Researcher: The target is a pentatricopeptide (PPR) repeat-containing protein-like sequence from Poaceae: MTSNNYDSFVHLIIDFIVKRLEVIMMQKRFSQLGGLQLDKEVRSLINHFSEMSQRPVRDKFSRLSQMSTILNFERVSEILDFWGDNAGHLTWLLTPAEVRRVLGLRIDFRPEAIAALRL

The starting binder is a nanobody, numbered sequentially along its chain: QVQLVESGGGLVQAGGSLRLSCAASGSKIIIYDLGWYRQAPGKQRELVAAIISGRRLEYADSVKGRFTISRDNAKNTVYLQMNSLKPGDTAVYYCNLNSFGFVPNLDYWGQGTQVTVSS

In silico complex, binder last:
């Protein structure tokens, strides 16, 4: 397998894994500790695939990374520290609906608090 | 743009202490992974201490129990308290902010501050 074919194959594997992980994650409920563990696993995957690829891989994991960041929050309102003007020049890849859905995966976040967010 | 200014380095006797500071401007540090790295002459840059996802502290094995990373969000500043210094800690110390999970994914680095530990 040529170097270009190998690298293209690695990126196809990443696309599949990322898609699969998003599906699996959305079917689970999380404690805050579970969110921290997911964050650690996402970072480990990025490091692993960065060693295998000639091209940057981090961009492919941006949605998962943002989802794991949300799952690490202590409170529902913490998103507001990172959203809109508070993100500065950094971009969220999640819609407000997706942010609410991810917050809803936490076993301890109240649905009323999530619904009340102004995103 | 994000700028980082390290200070607090210098010459110190073995067994002594130093406190490094990293003042950030251009963005709030709360949204970044925060790190201190060091590079001795002829060696690769290595992680010393990090605050990951605003919560998880990581330390190189060689500094555990001696160094403490901390932050002050109001002052937009990251700190490294270095106690029980050894000649092997001699290096240029760099502050790092990483926009993990955001677009763009960027590392920001300071110019570094020299720490020299004499026997």
């Amino acid at each position: 397998m040529t170097s270009n074919n190998y690298d293209s194959f690695v990126h196809l594997i990443i696309d599949f894994i990322v898609k699969r992980l998003e599906v699996i994650m959305m079917q689970k409920r999380f404690s805050q500790l579970g969110g921290l563990q997911l964050d650690k696993e996402v970072r480990s995957l990025i490091n692993h695939f960065s060693e295998m690829s000639q091209r940057p891989v981090r961009d492919k994991f941006s949605r998962l990374s943002q989802m794991s960041t949300i799952l690490n929050f202590e409170r529902v309102s913490e998103i507001l520290d990172f959203w809109g003007d508070n993100a500065g020049h950094l971009t969220w890849l999640l819609t407000p609906a997706e942010v609410r859905r991810v917050l809803g995966l936490r076993i301890d976040f109240r649905p009323e608090a999530i619904a009340a967010l102004r995103l | 743009q994000v700028q980082l200014v390290e200070s607090g380095g210098g010459l110190v006797q073995a067994g002594g202490s130093l406190r490094l500071s990293c003042a950030a401007s251009g963005s709030k540090i709360i949204i970044y992974d925060l790190g201190w790295y060091r590079q001795a002459p002829g060696k690769q840059r290595e992680l010393v201490a990090a605050i990951i996802s605003g919560r998880r502290l990581e330390y190189a094995d060689s500094v555990k129990g001696r160094f403490t990373i901390s932050r002050d969000n109001a002052k937009n500043t990251v700190y490294l308290q270095m106690n029980s210094l050894k000649p092997g800690d001699t290096a240029v110390y760099y502050c790092n902010l990483n926009s993990f999970g955001f677009v763009p994914n960027l590392d920001y680095w300071g110019q570094g501050t020299q720490v020299t530990v004499s026997s």

Modeller: All structures and binding effects discussed here are computed predictions, not measurements.

Researcher: The first mutant changes N to F at binder position 105, where the asparagine rests against target R58. Is predicted binding better, worse or the same as for the starting baseline?

Modeller: About the same, so the edit is dropped. Phenylalanine also lies against R58, while binder Y108 loses its hydrogen bond to target H89. The ring seems to offer no net advantage.

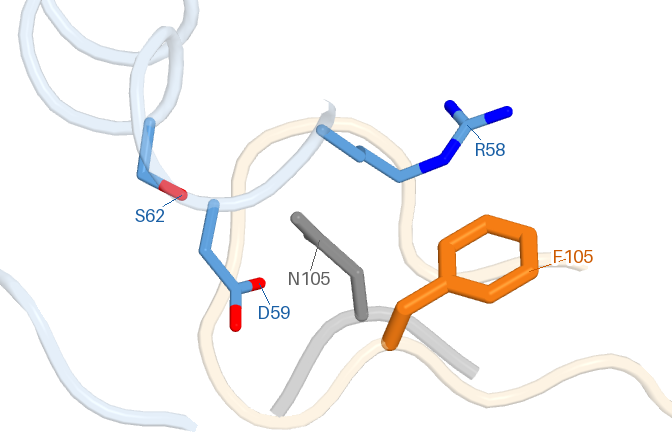
N to F at position 105 beside target R58, D59 and S62, with the old side chain gray, the new one orange and target residues blue. Each close-up shows one of several predicted models, with close polar atoms joined by dashes; only those that persist from model to model count as bonds in the text.

Researcher: Binder N98 hydrogen bonds to target R58. Does N to P at position 98 make a better binder?

Modeller: No, it is predicted to be far poorer. No reliable bound structure emerges, so contacts cannot explain why. Proline lacks the side-chain amide and may also distort the base of the CDR3 loop.

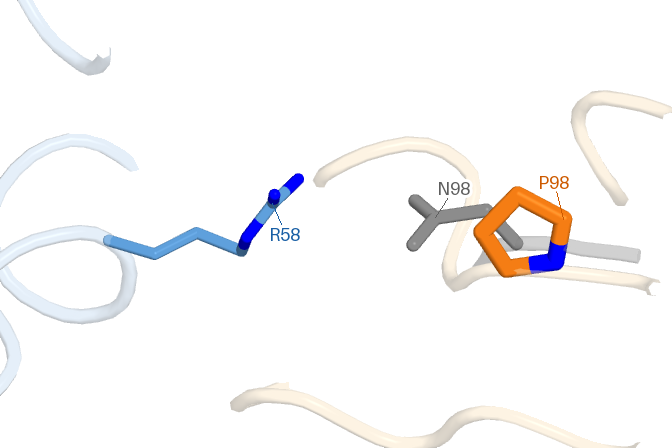
N to P at position 98, with target R58.

Researcher: Binder Y108 hydrogen bonds to target H89. Say whether Y to K at position 108 raises binding.

Modeller: It doesn't; predicted binding is flat, and tyrosine stays. Lysine finds no lasting partner, while binder F102 gains contact with target Q66. The bond to H89 appears dispensable.

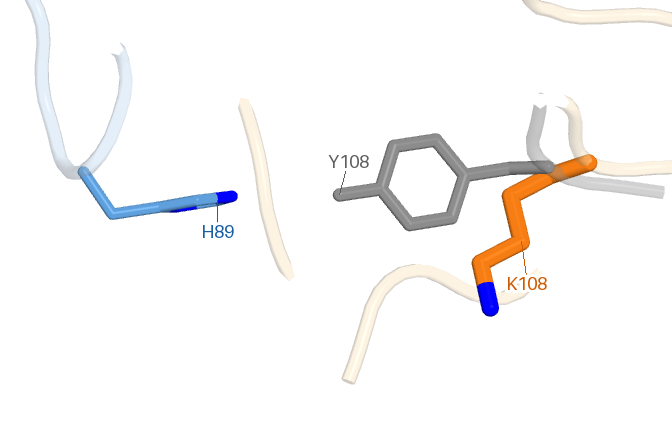
Y to K at position 108, with target H89.

Researcher: In CDR1, binder I31 touches target F82 and L90. Is I to F at position 31 likely to gain or lose affinity?

Modeller: Likely to gain a great deal, and this mutant becomes the baseline. Phenylalanine keeps both contacts and also reaches target N86 and A87, while binder F102 picks up target Q66. The larger ring probably covers this mostly hydrophobic patch more fully.

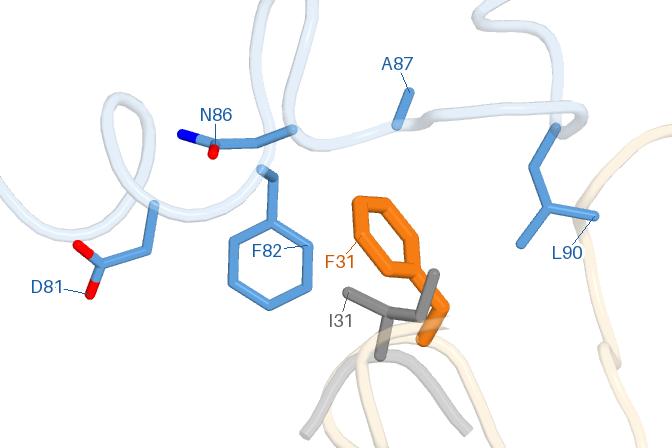
I to F at position 31, with target D81, F82, N86, A87 and L90.

Researcher: In this baseline, binder N105 both touches and hydrogen bonds to target R58. Is N to F at position 105 better, worse or the same here?

Modeller: About the same in the prediction, so it is not kept. The ring touches R58, but neither it nor binder N98 hydrogen bonds to that arginine. Nonpolar contact may compensate for the lost bonds.

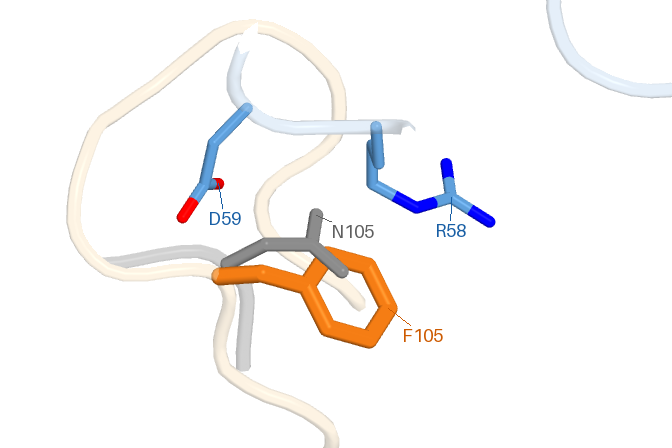
N to F at position 105, with target R58 and D59.

Researcher: Does replacing that same partner of target R58 with an acid, N to D at position 105, give a better binder?

Modeller: No, the two are predicted to be on par, and asparagine stays. Aspartate touches R58 and forms a salt bridge with it, while binder S99 loses target L90. The cost of stripping water from the charges may cancel their attraction.

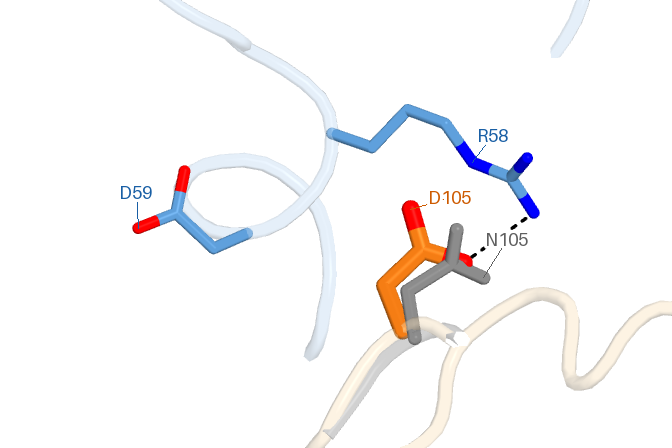
N to D at position 105, with target R58 and D59.

Researcher: Binder I30 sits against target D81 and F82. Does I to R at position 30 raise binding?

Modeller: It doesn't; it lowers predicted binding. Arginine forms a salt bridge with D81 but leaves F82. Binder K28 loses its hydrogen bond to target N86, and binder Y32 and F102 lose target L90 and Q66, respectively. The charge pair apparently cannot repay those losses.

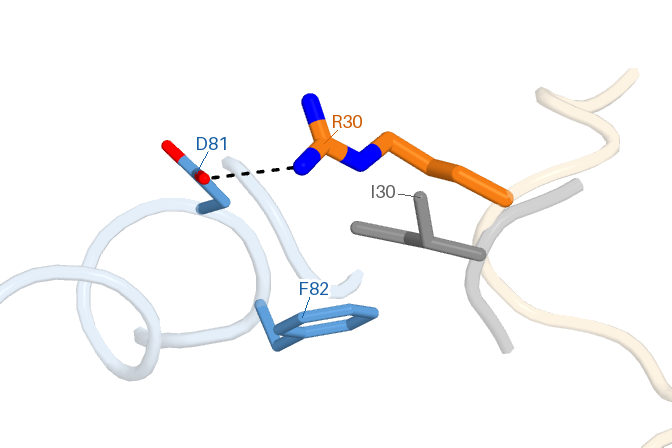
I to R at position 30, with target D81 and F82.

Researcher: Back at binder N105, which hydrogen bonds to target R58, assess whether N to R at position 105 gains or loses affinity.

Modeller: It is likely to lose affinity. The new arginine still touches R58, bringing positive charges together, and binder S99 loses target L90. Repulsion is the plausible cause, since neutral and acidic residues are tolerated here.

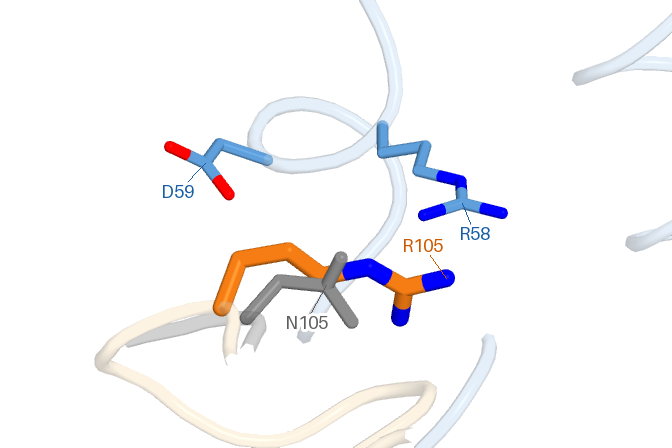
N to R at position 105, with target R58 and D59.

Researcher: In CDR2, binder R56 forms a salt bridge with target D39, touches target K40 and lies near target R43. Is R to K at position 56 better, worse or the same?

Modeller: Far worse, by prediction. Lysine keeps the charge but loses the salt bridge and the packing, and sits near the positive K40. Arginine's longer reach and broad tip may be needed to engage D39 among these basic neighbours.

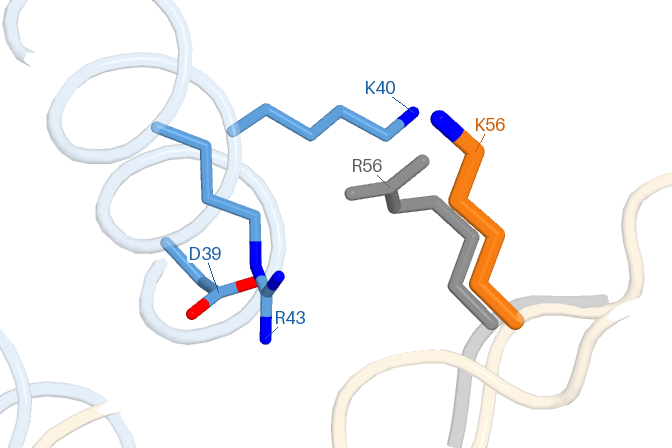
R to K at position 56, with target D39, K40 and R43.

Researcher: The backbone of binder G101 hydrogen bonds to target Q66. Is the mutant with G to A at position 101 a better binder than the baseline?

Modeller: Yes, it is predicted to be better, and the edit is carried forward. Alanine keeps that bond and adds contact with target S65. Binder F100 gives up S65 but gains a backbone hydrogen bond to target R58. The methyl group may fill a small gap and steady the loop.

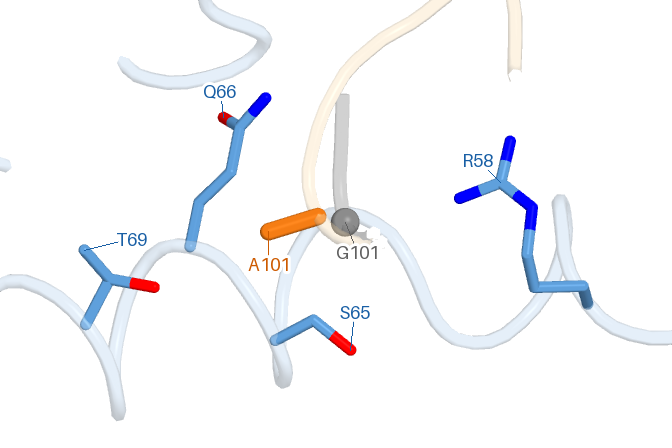
G to A at position 101, with target R58, S65, Q66 and T69.

Researcher: Binder V103 touches target L93, and its backbone hydrogen bonds to target T91. Say whether V to P at position 103 raises binding.

Modeller: It does in the prediction, so proline joins the baseline. It nestles against target S62, T91 and L93, keeping the backbone-to-backbone bond with T91, though not the other hydrogen bond. Binder N105 gains hydrogen bonds to target R58 and S62, and binder K28 settles against target N86. Binder S99 loses target L90, and F100 its backbone bond to R58. Proline may hold the loop in a shape that suits this surface.

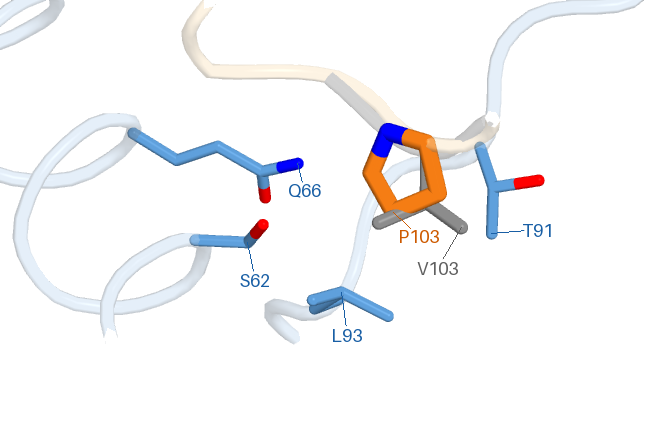
V to P at position 103, with target S62, Q66, T91 and L93.

Researcher: Binder D33 forms a salt bridge with target R43. Is D to F at position 33 likely to gain or lose affinity?

Modeller: Likely to lose a great deal. There is no trustworthy model of this complex to read contacts from, but replacing R43's charge partner with a bulky ring plausibly removes an anchor.

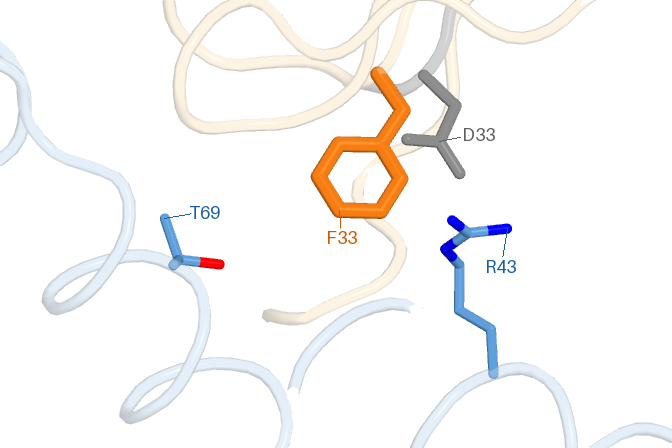
D to F at position 33, with target R43 and T69.

Researcher: Binder P103 lies against target S62, T91 and L93. Is P to Y at position 103 better, worse or the same?

Modeller: Predicted binding is far worse. Tyrosine keeps L93 and the backbone bond to T91, but trades packing against S62 and T91 for target D59. Among other shifts, binder A101 stops leaning on target Q66, and binder N105 loses its backbone bond to target R58. Extra bulk without proline's constraint probably unsettles the loop.

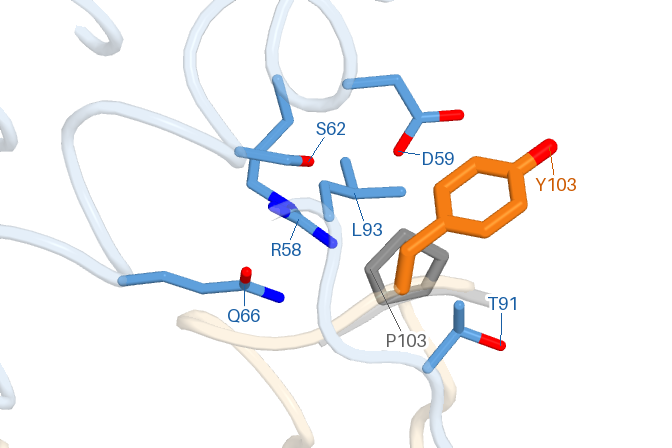
P to Y at position 103, with target R58, D59, S62, Q66, T91 and L93.

Researcher: Binder S27 only grazes target H89 and L90. Does S to D at position 27 make a better binder?

Modeller: No, a poorer one is predicted. Aspartate touches and hydrogen bonds to H89, and binder R55 gains target L36. However, binder K28 loses its hold on target N86, and binder I30 leaves target D81. The new bond seems to come at its neighbours' expense.

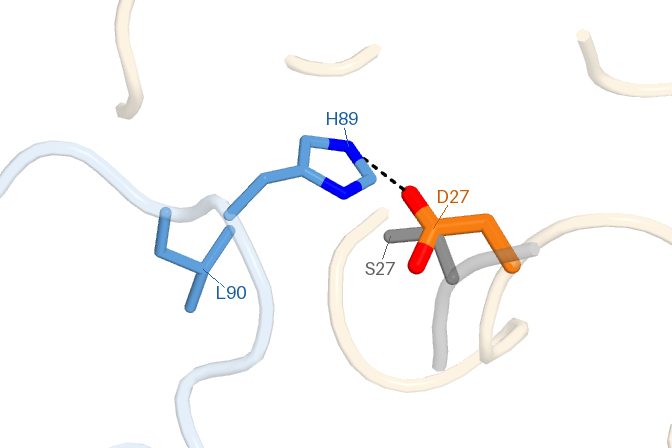
S to D at position 27, with target H89 and L90.

Researcher: Binder F100 contacts target R43, I46, R58 and S65. Does F to Y at position 100 raise binding?

Modeller: It doesn't; computed binding is about level, and phenylalanine stays. Tyrosine retains only R43, so the contacts do not explain why the outcome holds.

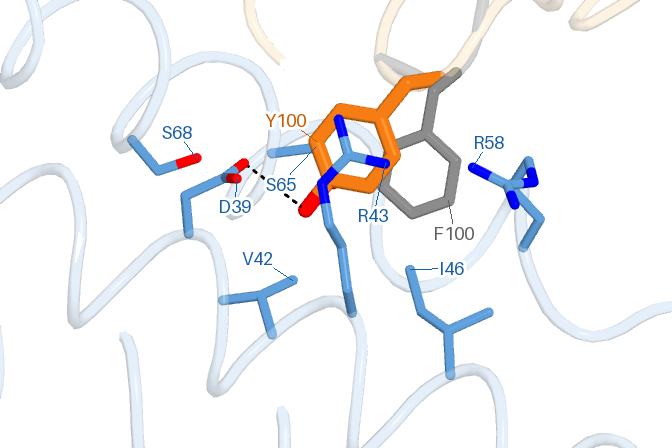
F to Y at position 100, with target residues including R43, I46, R58 and S65.

Researcher: Binder F102 rests on target Q66, L90 and W92. Assess whether F to H at position 102 gains or loses affinity.

Modeller: It is likely to lose affinity. Histidine touches the same residues, so the contacts alone give no reason. Its smaller, more polar ring may suit the leucine and tryptophan less well.

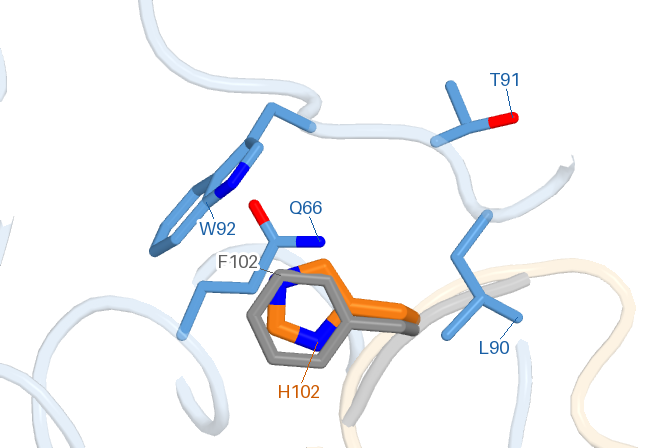
F to H at position 102, with target Q66, L90, T91 and W92.

Researcher: Binder Y32 leans on target L90. Is Y to K at position 32 better, worse or the same?

Modeller: Far worse, as modelled. Lysine hardly reaches L90. Binder K28 and F31 stop packing against target N86, and binder I30 loses target F82. The tyrosine probably braces CDR1 as well as covering the leucine.

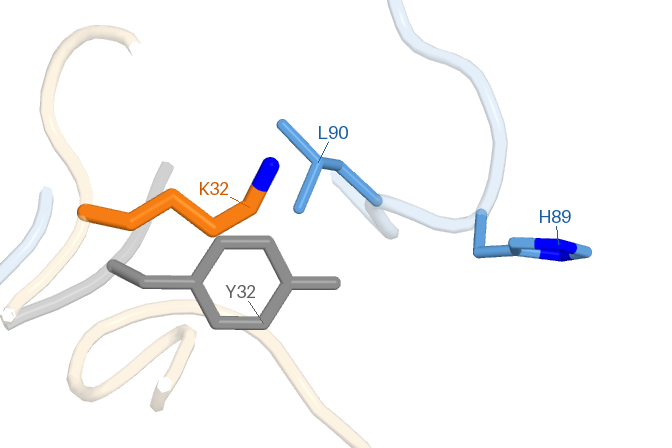
Y to K at position 32, with target H89 and L90.

Researcher: Which design is best overall?

Modeller: The one combining I to F at position 31, G to A at position 101 and V to P at position 103. It is predicted to bind far better than the start, with a confidently modelled interface.

Its sequence is: QVQLVESGGGLVQAGGSLRLSCAASGSKIIFYDLGWYRQAPGKQRELVAAIISGRRLEYADSVKGRFTISRDNAKNTVYLQMNSLKPGDTAVYYCNLNSFAFPPNLDYWGQGTQVTVSS

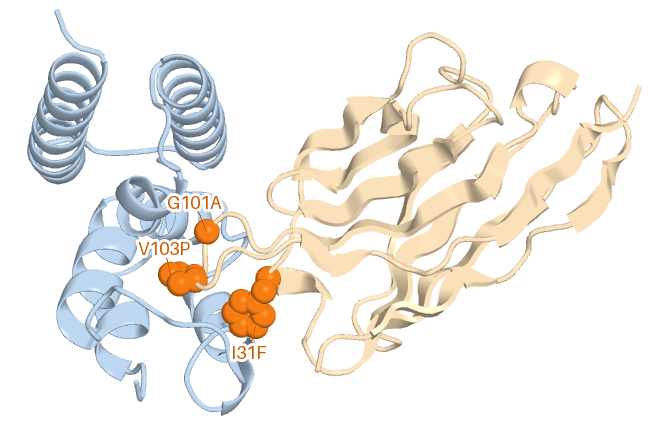
The final complex, with the target pale blue, the binder pale orange and side chains that differ from the start as orange spheres.

Researcher: What does this target want from a binder?

Modeller: The predictions favor aromatic rings over the target's hydrophobic F82, L90 and W92, supplied by binder F31, Y32 and F102, with nonpolar I30 alongside. At the charged patch, they favor aspartate at binder position 33 for target R43, and arginine at 56 for target D39. In CDR3, they prefer compact residues that limit flexibility: alanine at 101 against target S65 and Q66, and proline at 103 against target S62, T91 and L93.

Other binder positions look more forgiving: 100 accepts tyrosine, 108 lysine, and 105 phenylalanine or aspartate. The predictions argue against proline at 98, tyrosine at 103, histidine at 102, phenylalanine at 33, lysine at 32 or 56, and a positive charge at 105 beside target R58. They also disfavor adding a polar contact at 27 or 30 when it costs CDR1 its existing fit.